Nanobody mutations against an Algoriphagus HPt domain-containing protein

The target is an HPt domain-containing protein from Algoriphagus.

Target sequence: METPSLHYLKELSCGNKLFEKKILKLLIEELPMEYNTYQQAIDSNNYFWASETVHRIKHKIAFFQMQNALNVTEKHELALRSGKLNFQEEFQDIVAKILKFLPERPE

Starting nanobody sequence: QLQLVESGGGLVQAGGSMRLSCAASGSFGLGRVGWHRQAPGKQRELVAAIDIWGINYDDSVKGRFTISRDNTKNTVYLQMNSLKVEDTAVYYCARPRGLFSDTFYWGQGTQVTVSS

Here is the predicted structure of the unmutated complex.
Amino acid sequence: METPSLHYLKELSCGNKLFEKKILKLLIEELPMEYNTYQQAIDSNNYFWASETVHRIKHKIAFFQMQNALNVTEKHELALRSGKLNFQEEFQDIVAKILKFLPERPE
Amino acid sequence: QLQLVESGGGLVQAGGSMRLSCAASGSFGLGRVGWHRQAPGKQRELVAAIDIWGINYDDSVKGRFTISRDNTKNTVYLQMNSLKVEDTAVYYCARPRGLFSDTFYWGQGTQVTVSS
């Protein structure tokens, strides 16, 4: 079972704890908001908008060292560009897993 | 637009059981999905909610009601056991518009009437 890790973020930070905290805060604040944008796009059947949002979320998923999740996310992004919902549940599960892993929740 | 349709309500004797279903035309998403109820002359109140972090019940139904969710069928359930006359209300399914949104998609409601 693939699980999120902060190892990659720590490597990128090279011991700079202020940088690490800044990126982590950005992930905690922005990932829920980007997911909300994705959900709104899906609810309105705007699959191009959803695909653009999945692309942005993909860059955040990359911080958690989850290569299989990145592959699934790319497949969902491509499906959305074709007007299809393939991999939607898998993508939502990935986002849920990361949200549960993060140490703080907005609001 | 996402549509929610409740079903399973009706008349039941006190002490009985009933299961409500809420079918969605699309994904419930990751937000806090729930059942609310409104008795005559009262405000609509949350009964049970489920999200990725857990389940919450109103104290008046804890131990008697169970919320569950089946993502493959886009359906949320409310199993109601040991029903009381005080449970009489219109029951509404609600899905937030976003993960932490305070605005919701609502169903039309299903009447539950518990007779003594």

All structures here are modeled, and the binding effects estimated from them have not been tested by experiment.

1. What does S27N/L30V/F100S do to the starting nanobody? Predicted affinity is far lower. Originally, in CDR1, S27 hydrogen-bonds to target Q92 and L30 rests against target Y35, Q92, V95 and A96, while F100 in CDR3 meets target P32 and P106. The mutant cannot be placed reliably on the target. Lost hydrophobic surface is a plausible cause, though no single mutation can be blamed.

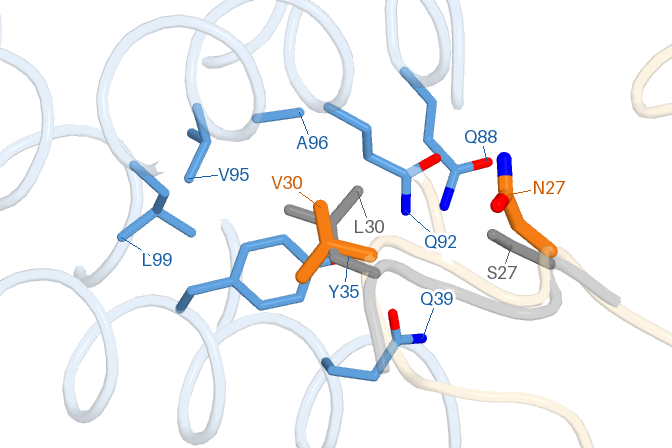
L30V and S27N overlaid on the earlier pose, with old side chains gray, new ones orange and target residues, including Y35 and Q92, blue. Throughout, dashed lines are the polar contacts of just the one model drawn; the discussion ignores those that don't recur across predictions.

2. How does the nanobody fare with R95D in CDR3? The mutation is predicted to be severely damaging. R95 lies against target Q39 and forms a salt bridge with target D43. Aspartate would bring a negative charge toward that acidic residue, which may explain why no dependable binding pose emerges.

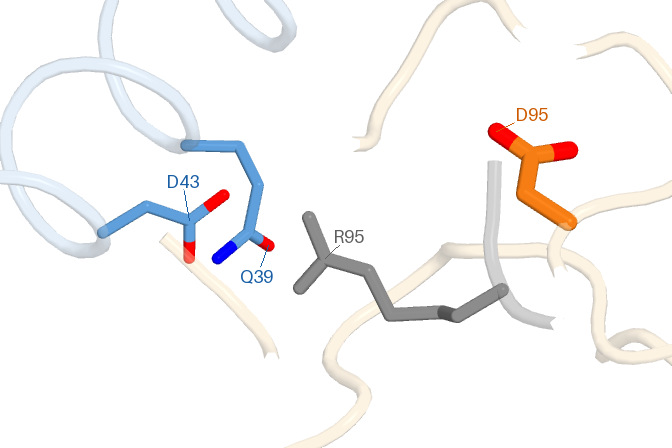
R95D overlaid on the earlier pose, beside target Q39 and D43.

3. What follows from L30Q/I52V/F100S? This design is computed to be strongly unfavorable, so the starting sequence remains the working design. I52 in CDR2 normally contacts target A96, L99 and K100, and the mutant's placement is uncertain. All three mutations reduce nonpolar surface at contact positions, which probably weakens packing.

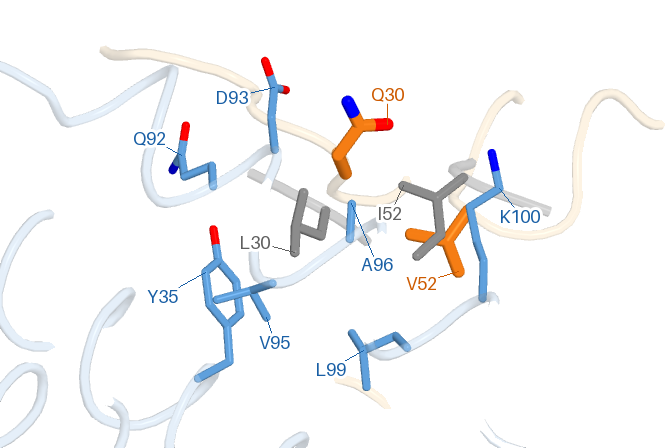
L30Q and I52V overlaid on the earlier pose, near target Y35, V95, A96, L99 and K100.

4. Does F104Y in CDR3 make a difference? Predicted affinity is essentially unchanged, and the mutation is not kept. Neither ring makes a lasting contact with the target, so the added hydroxyl appears to have no partner there.

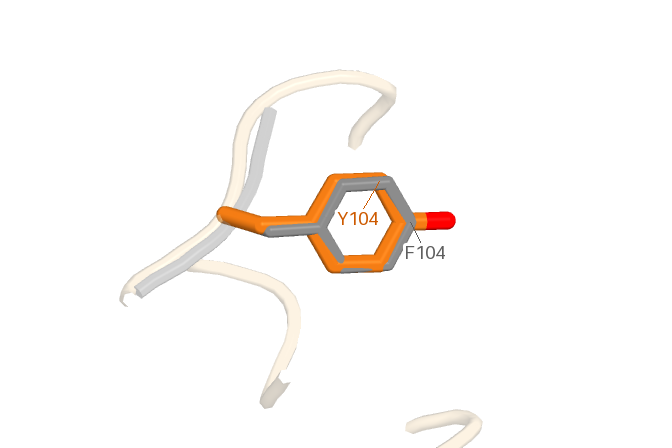
F104Y, with no target residue close enough to draw.

5. What is the effect of G31P/F100Y/D102N? The combination is computed to be favorable and becomes the working design. P31 reaches target Q39, where glycine had no stable contact. The ring at binder position 100 shifts from target P32 and P106 to target R105, while position 102 stays out of contact. Elsewhere, binder Q1 gains a backbone-to-backbone hydrogen bond with target D43, and target Y35 gains a hydrogen bond from the L30 backbone and packing from binder L99. Proline may steady CDR1, but the credit belongs to the set.

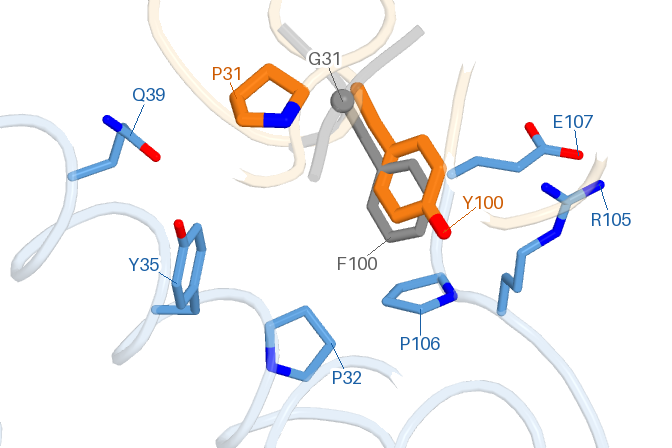
F100Y and G31P, with target residues including P32, Q39, R105 and P106.

6. Where does F28N/G29W/G98H leave predicted affinity? It is much lower than for the working design. The original residues only graze the target: F28 at Q39, G29 at Y35, Q39 and Q92, and G98 at N36. The mutant has no trustworthy pose. The glycines may allow a close approach or loop shapes that larger residues prevent, although their roles are not separated here.

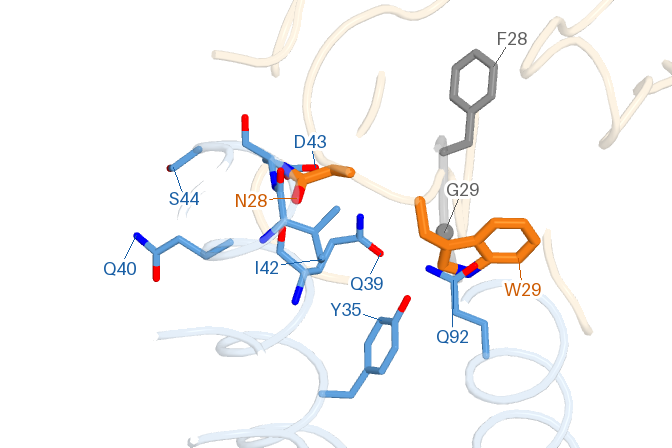
G29W and F28N overlaid on the earlier pose, near target Y35, Q39, D43 and Q92.

7. What happens with R97Y in CDR3? It is predicted to be advantageous and joins the working design. Tyrosine, like the arginine before it, only brushes target Q39 and D43, so the contacts do not explain the gain.

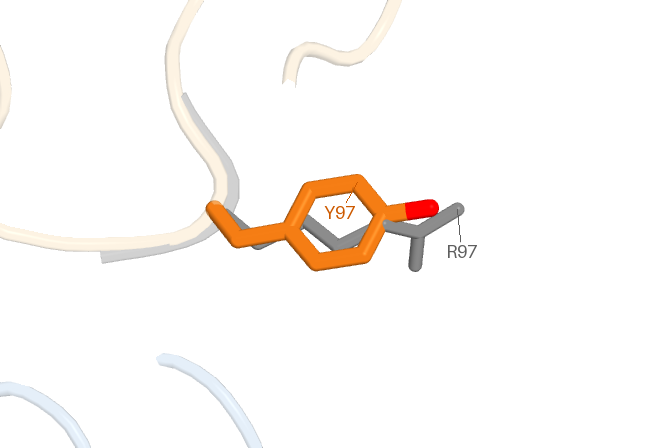
R97Y, with no target residue near enough to appear.

8. How does F28L/V33S/T103D compare with the working design? The set is predicted to be tolerated, with no clear gain, and is not adopted. L28 keeps the glancing contact of F28 with target Q39, and binder positions 33 and 103 have no persistent target contact before or after.

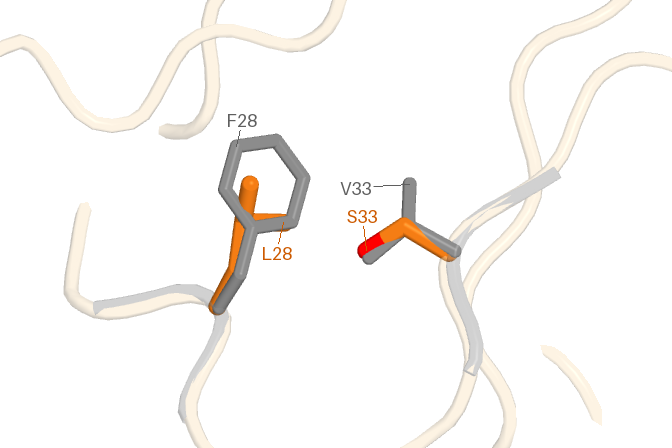
F28L and V33S, with no target residue in drawing range.

9. What does F28L do alone? Predicted affinity stays about level, and the working design keeps F28. Either side chain merely skims target Q39, suggesting that an aromatic ring is not needed here.

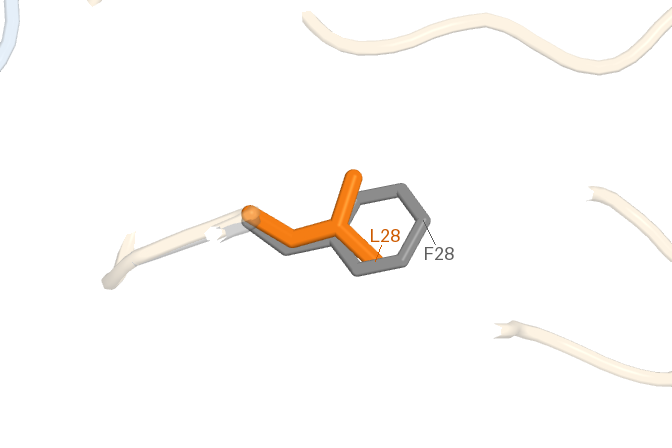
F28L, with no target residue close enough to show.

10. What comes of N56K/P96A/Y97R? Predicted affinity is higher, and this becomes the working design, with arginine restored at position 97. None of the new residues holds a contact with the target, and the faint touch of Y97 on target Q39 and D43 disappears. However, binder L2 gains a backbone-to-backbone hydrogen bond with target D43, and Y100 adds packing against target P32. The benefit seems indirect, perhaps through a change in CDR3 shape, and cannot be assigned to one mutation.

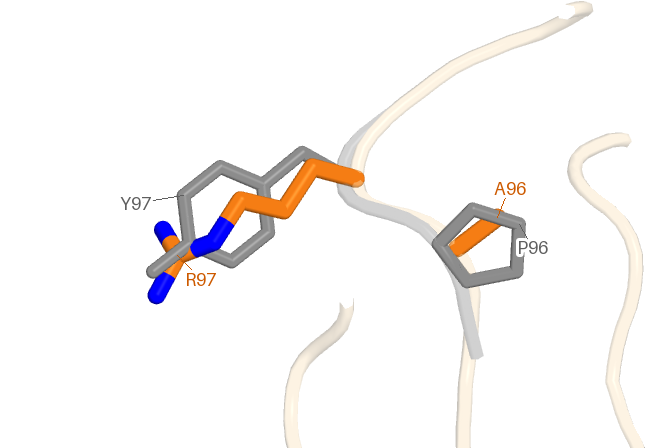
Y97R and P96A, with no target residue near enough to draw.

11. How does the working design respond to P31G/Y100F/N102D? The change is computed to be unfavorable. G31 loses the proline's contact with target Q39, and F100 keeps target P32 but trades target R105 for P106. Position 102 remains uninvolved, while binder L2 loses its hydrogen bond and packing with target D43. This reverses design 5 and supports the value of those mutations as a group.

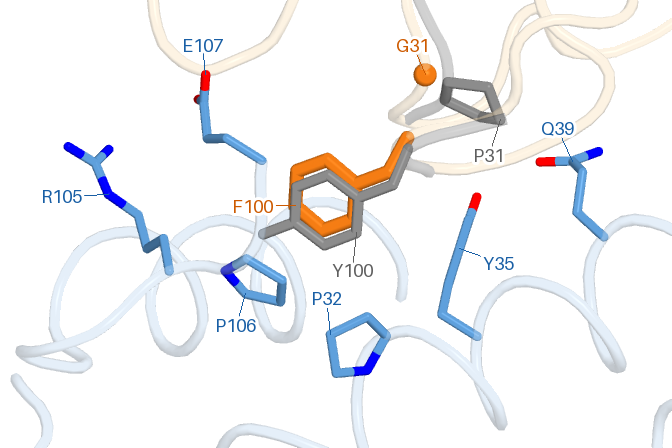
Y100F and P31G, with target residues including P32, Q39, R105 and P106.

12. What does L30V do by itself? It lowers predicted affinity. Valine keeps the backbone hydrogen bond to target Y35 and still sits against target Y35 and Q92, but no longer reaches V95 and A96. A new hydrogen bond from binder N71 to target E89 apparently does not compensate. Leucine's extra length seems necessary to span this largely hydrophobic patch.

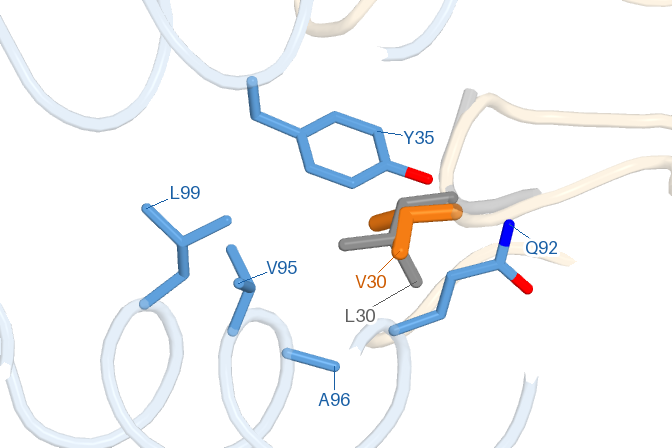
L30V beside target Y35, Q92, V95, A96 and L99.

13. What is the result of R95K? Predicted affinity is far lower. Lysine preserves the salt bridge with target D43 but loses the packing against target Q39. Positive charge alone therefore seems insufficient, and arginine's longer reach and flat guanidinium group probably provide a fit that lysine cannot.

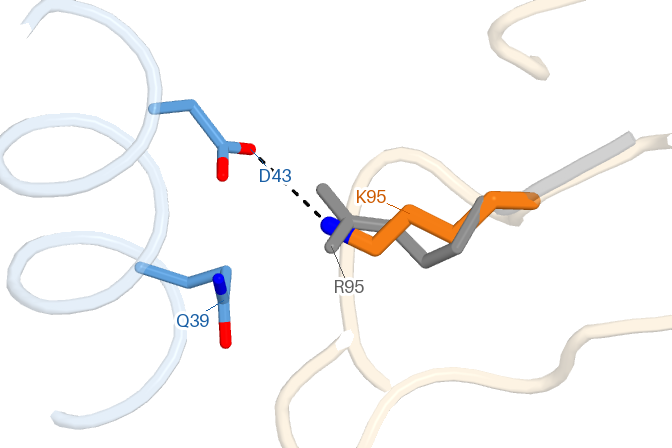
R95K beside target Q39 and D43.

14. How does F28L/L30M/P31E turn out? It is computed to be highly unfavorable. M30 covers the same target residues as leucine, and E31 still meets target Q39. Yet the backbone hydrogen bond from position 30 to target Y35 disappears, L28 loses its light touch on the target, and binder L2 separates from target D43. Since F28L alone is neutral in design 9, suspicion falls on L30M, P31E or both, perhaps through a shifted CDR1 backbone.

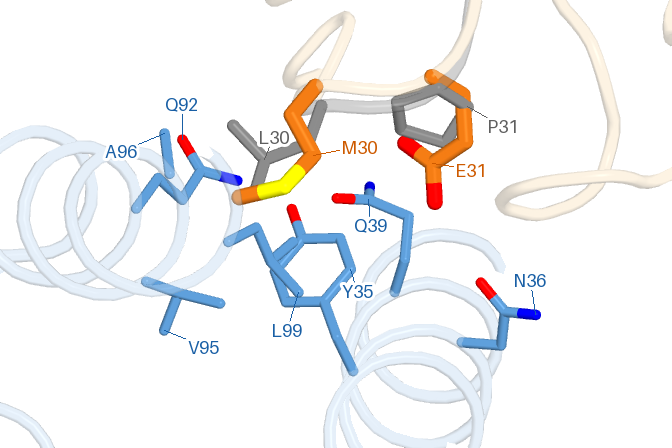
L30M and P31E, with target residues including Y35, Q39, Q92 and V95.

15. Does Y100W alter the picture? The mutation is predicted to be tolerated, with about the same affinity, and Y100 stays. Tryptophan lies against target P32 and R105 just as tyrosine does, and binder L99 adds packing on target N36. Either ring seems to offer a suitable flat face to the proline and arginine.

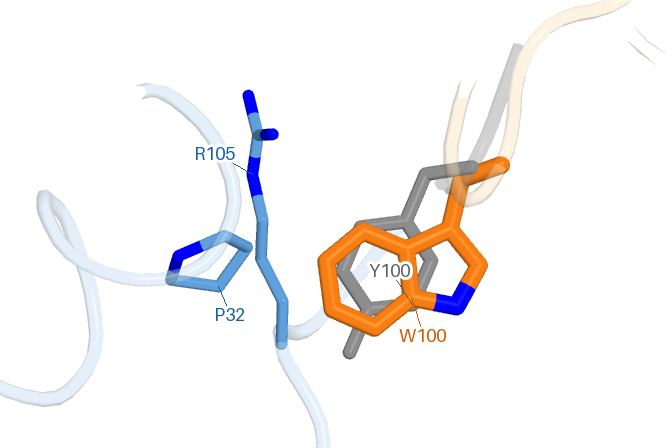
Y100W beside target P32 and R105.

16. What does G98P bring about in CDR3? It is predicted to be very damaging. G98 makes only a marginal contact with target N36, yet the proline variant has no reliable pose. Glycine can adopt backbone angles that proline cannot, so the mutation may distort the loop that presents binder L99 and Y100.

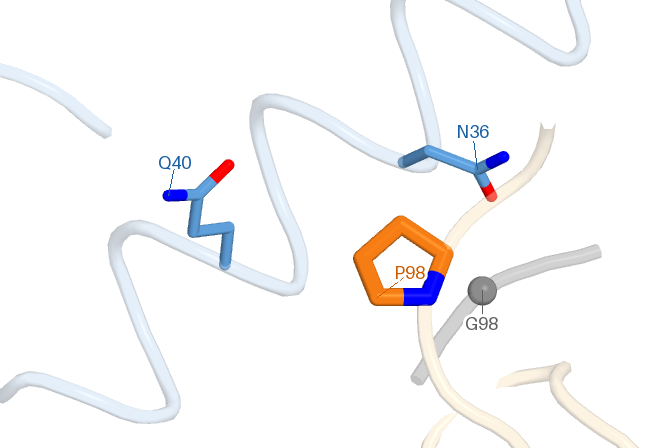
G98P overlaid on the earlier pose, near target N36 and Q40.

17. What happens under L30W/R95Q/L99W? Predicted affinity drops sharply, and the complex cannot be modeled with confidence. In the working design, binder L99 contacts target P32 and Y35 and forms a backbone hydrogen bond to target N36. Tryptophans there and at position 30 could crowd target Y35, while glutamine removes the charge that pairs with target D43. Any of these could contribute.

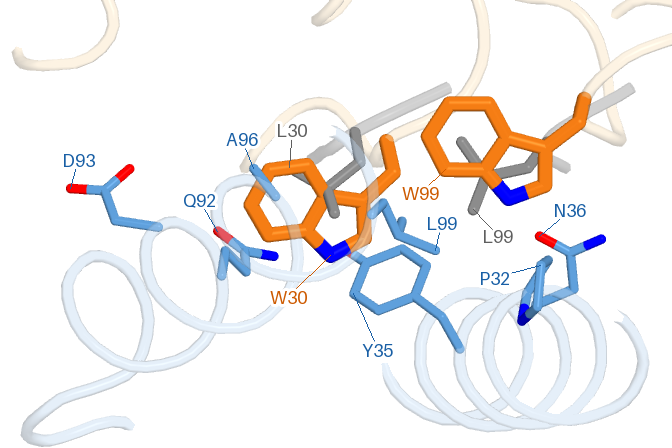
L30W and L99W overlaid on the earlier pose, near target P32, Y35, N36 and Q92.

18. How does W53M in CDR2 fare? It is computed to be unfavorable. W53 lightly touches target L99 and K100, whereas methionine grazes only K100. Binder N71 gains a hydrogen bond to target E89, but binder L2 loses its backbone bond to target D43. The large ring may help orient the nanobody despite its slight direct contact.

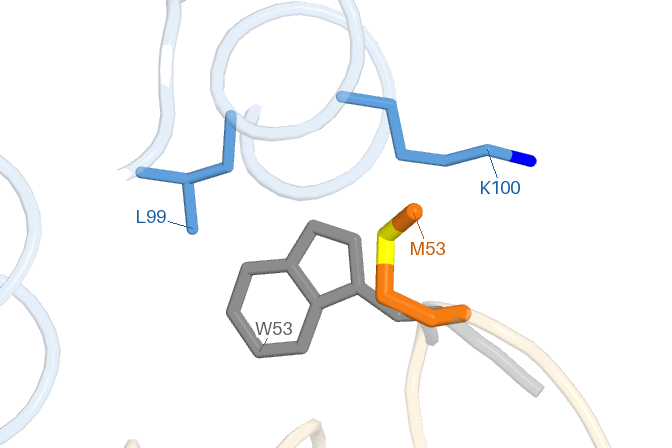
W53M beside target L99 and K100.

19. What is the outcome of F28L/L30V/W53M? The combination is predicted to be severely damaging, and the working design stands. No credible pose remains to show what becomes of the L30 packing around target Y35 or the light contacts of F28 and W53. L30V and W53M each lower predicted affinity alone, so their costs plausibly accumulate.

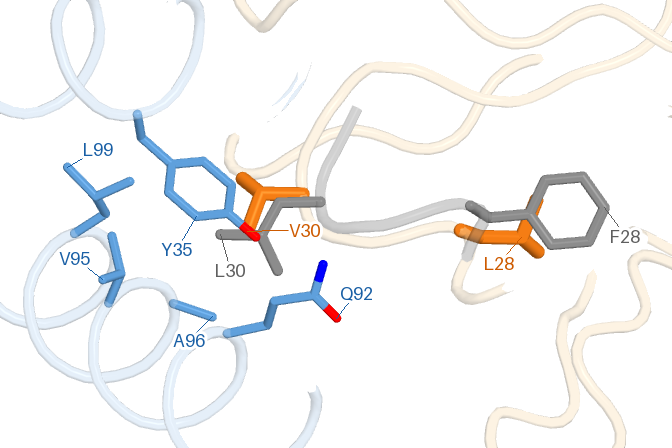
L30V and F28L overlaid on the earlier pose, near target Y35, Q92, V95 and A96.

The best overall is design 10, which differs from the start by G31P/N56K/P96A/F100Y/D102N. Its predicted affinity is far higher than that of the starting nanobody, and its interface is modeled with confidence.

Final nanobody sequence: QLQLVESGGGLVQAGGSMRLSCAASGSFGLPRVGWHRQAPGKQRELVAAIDIWGIKYDDSVKGRFTISRDNTKNTVYLQMNSLKVEDTAVYYCARARGLYSNTFYWGQGTQVTVSS

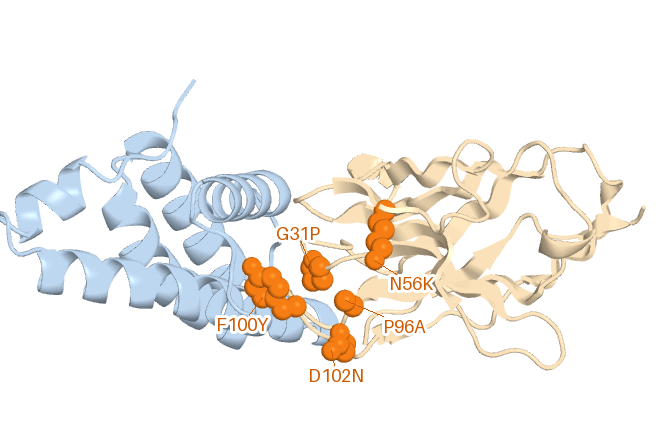
The final complex, with the target pale blue, the nanobody pale orange and side chains that differ from the start as orange spheres.

Against this target, the predictions favor arginine at binder position 95, where it both pairs with target D43 and lies against Q39. They favor leucine at position 30, spanning target Y35, Q92, V95 and A96 while its backbone bonds to Y35. Position 100 suits tyrosine or tryptophan against target P32 and R105. P31, which meets target Q39, is supported as part of a group with Y100 and N102, and K56 and A96 are likewise supported only in combination.

The rest of the modeled interface is not probed by single mutations. Binder S27 hydrogen-bonds to target Q92, and binder Y105 and the L2 backbone bond to target D43. Binder I52 supplies aliphatic packing against target A96 and L99, as does binder L99 against target P32 and Y35.

The predictions argue against replacing binder R95, even with lysine, shortening L30, exchanging W53 for methionine or putting proline in place of G98. Combinations that add bulk at binder positions 29, 30 or 99, or remove the ring at 100, also fare badly. Positions 28 and 104 accept conservative changes, but with no predicted benefit.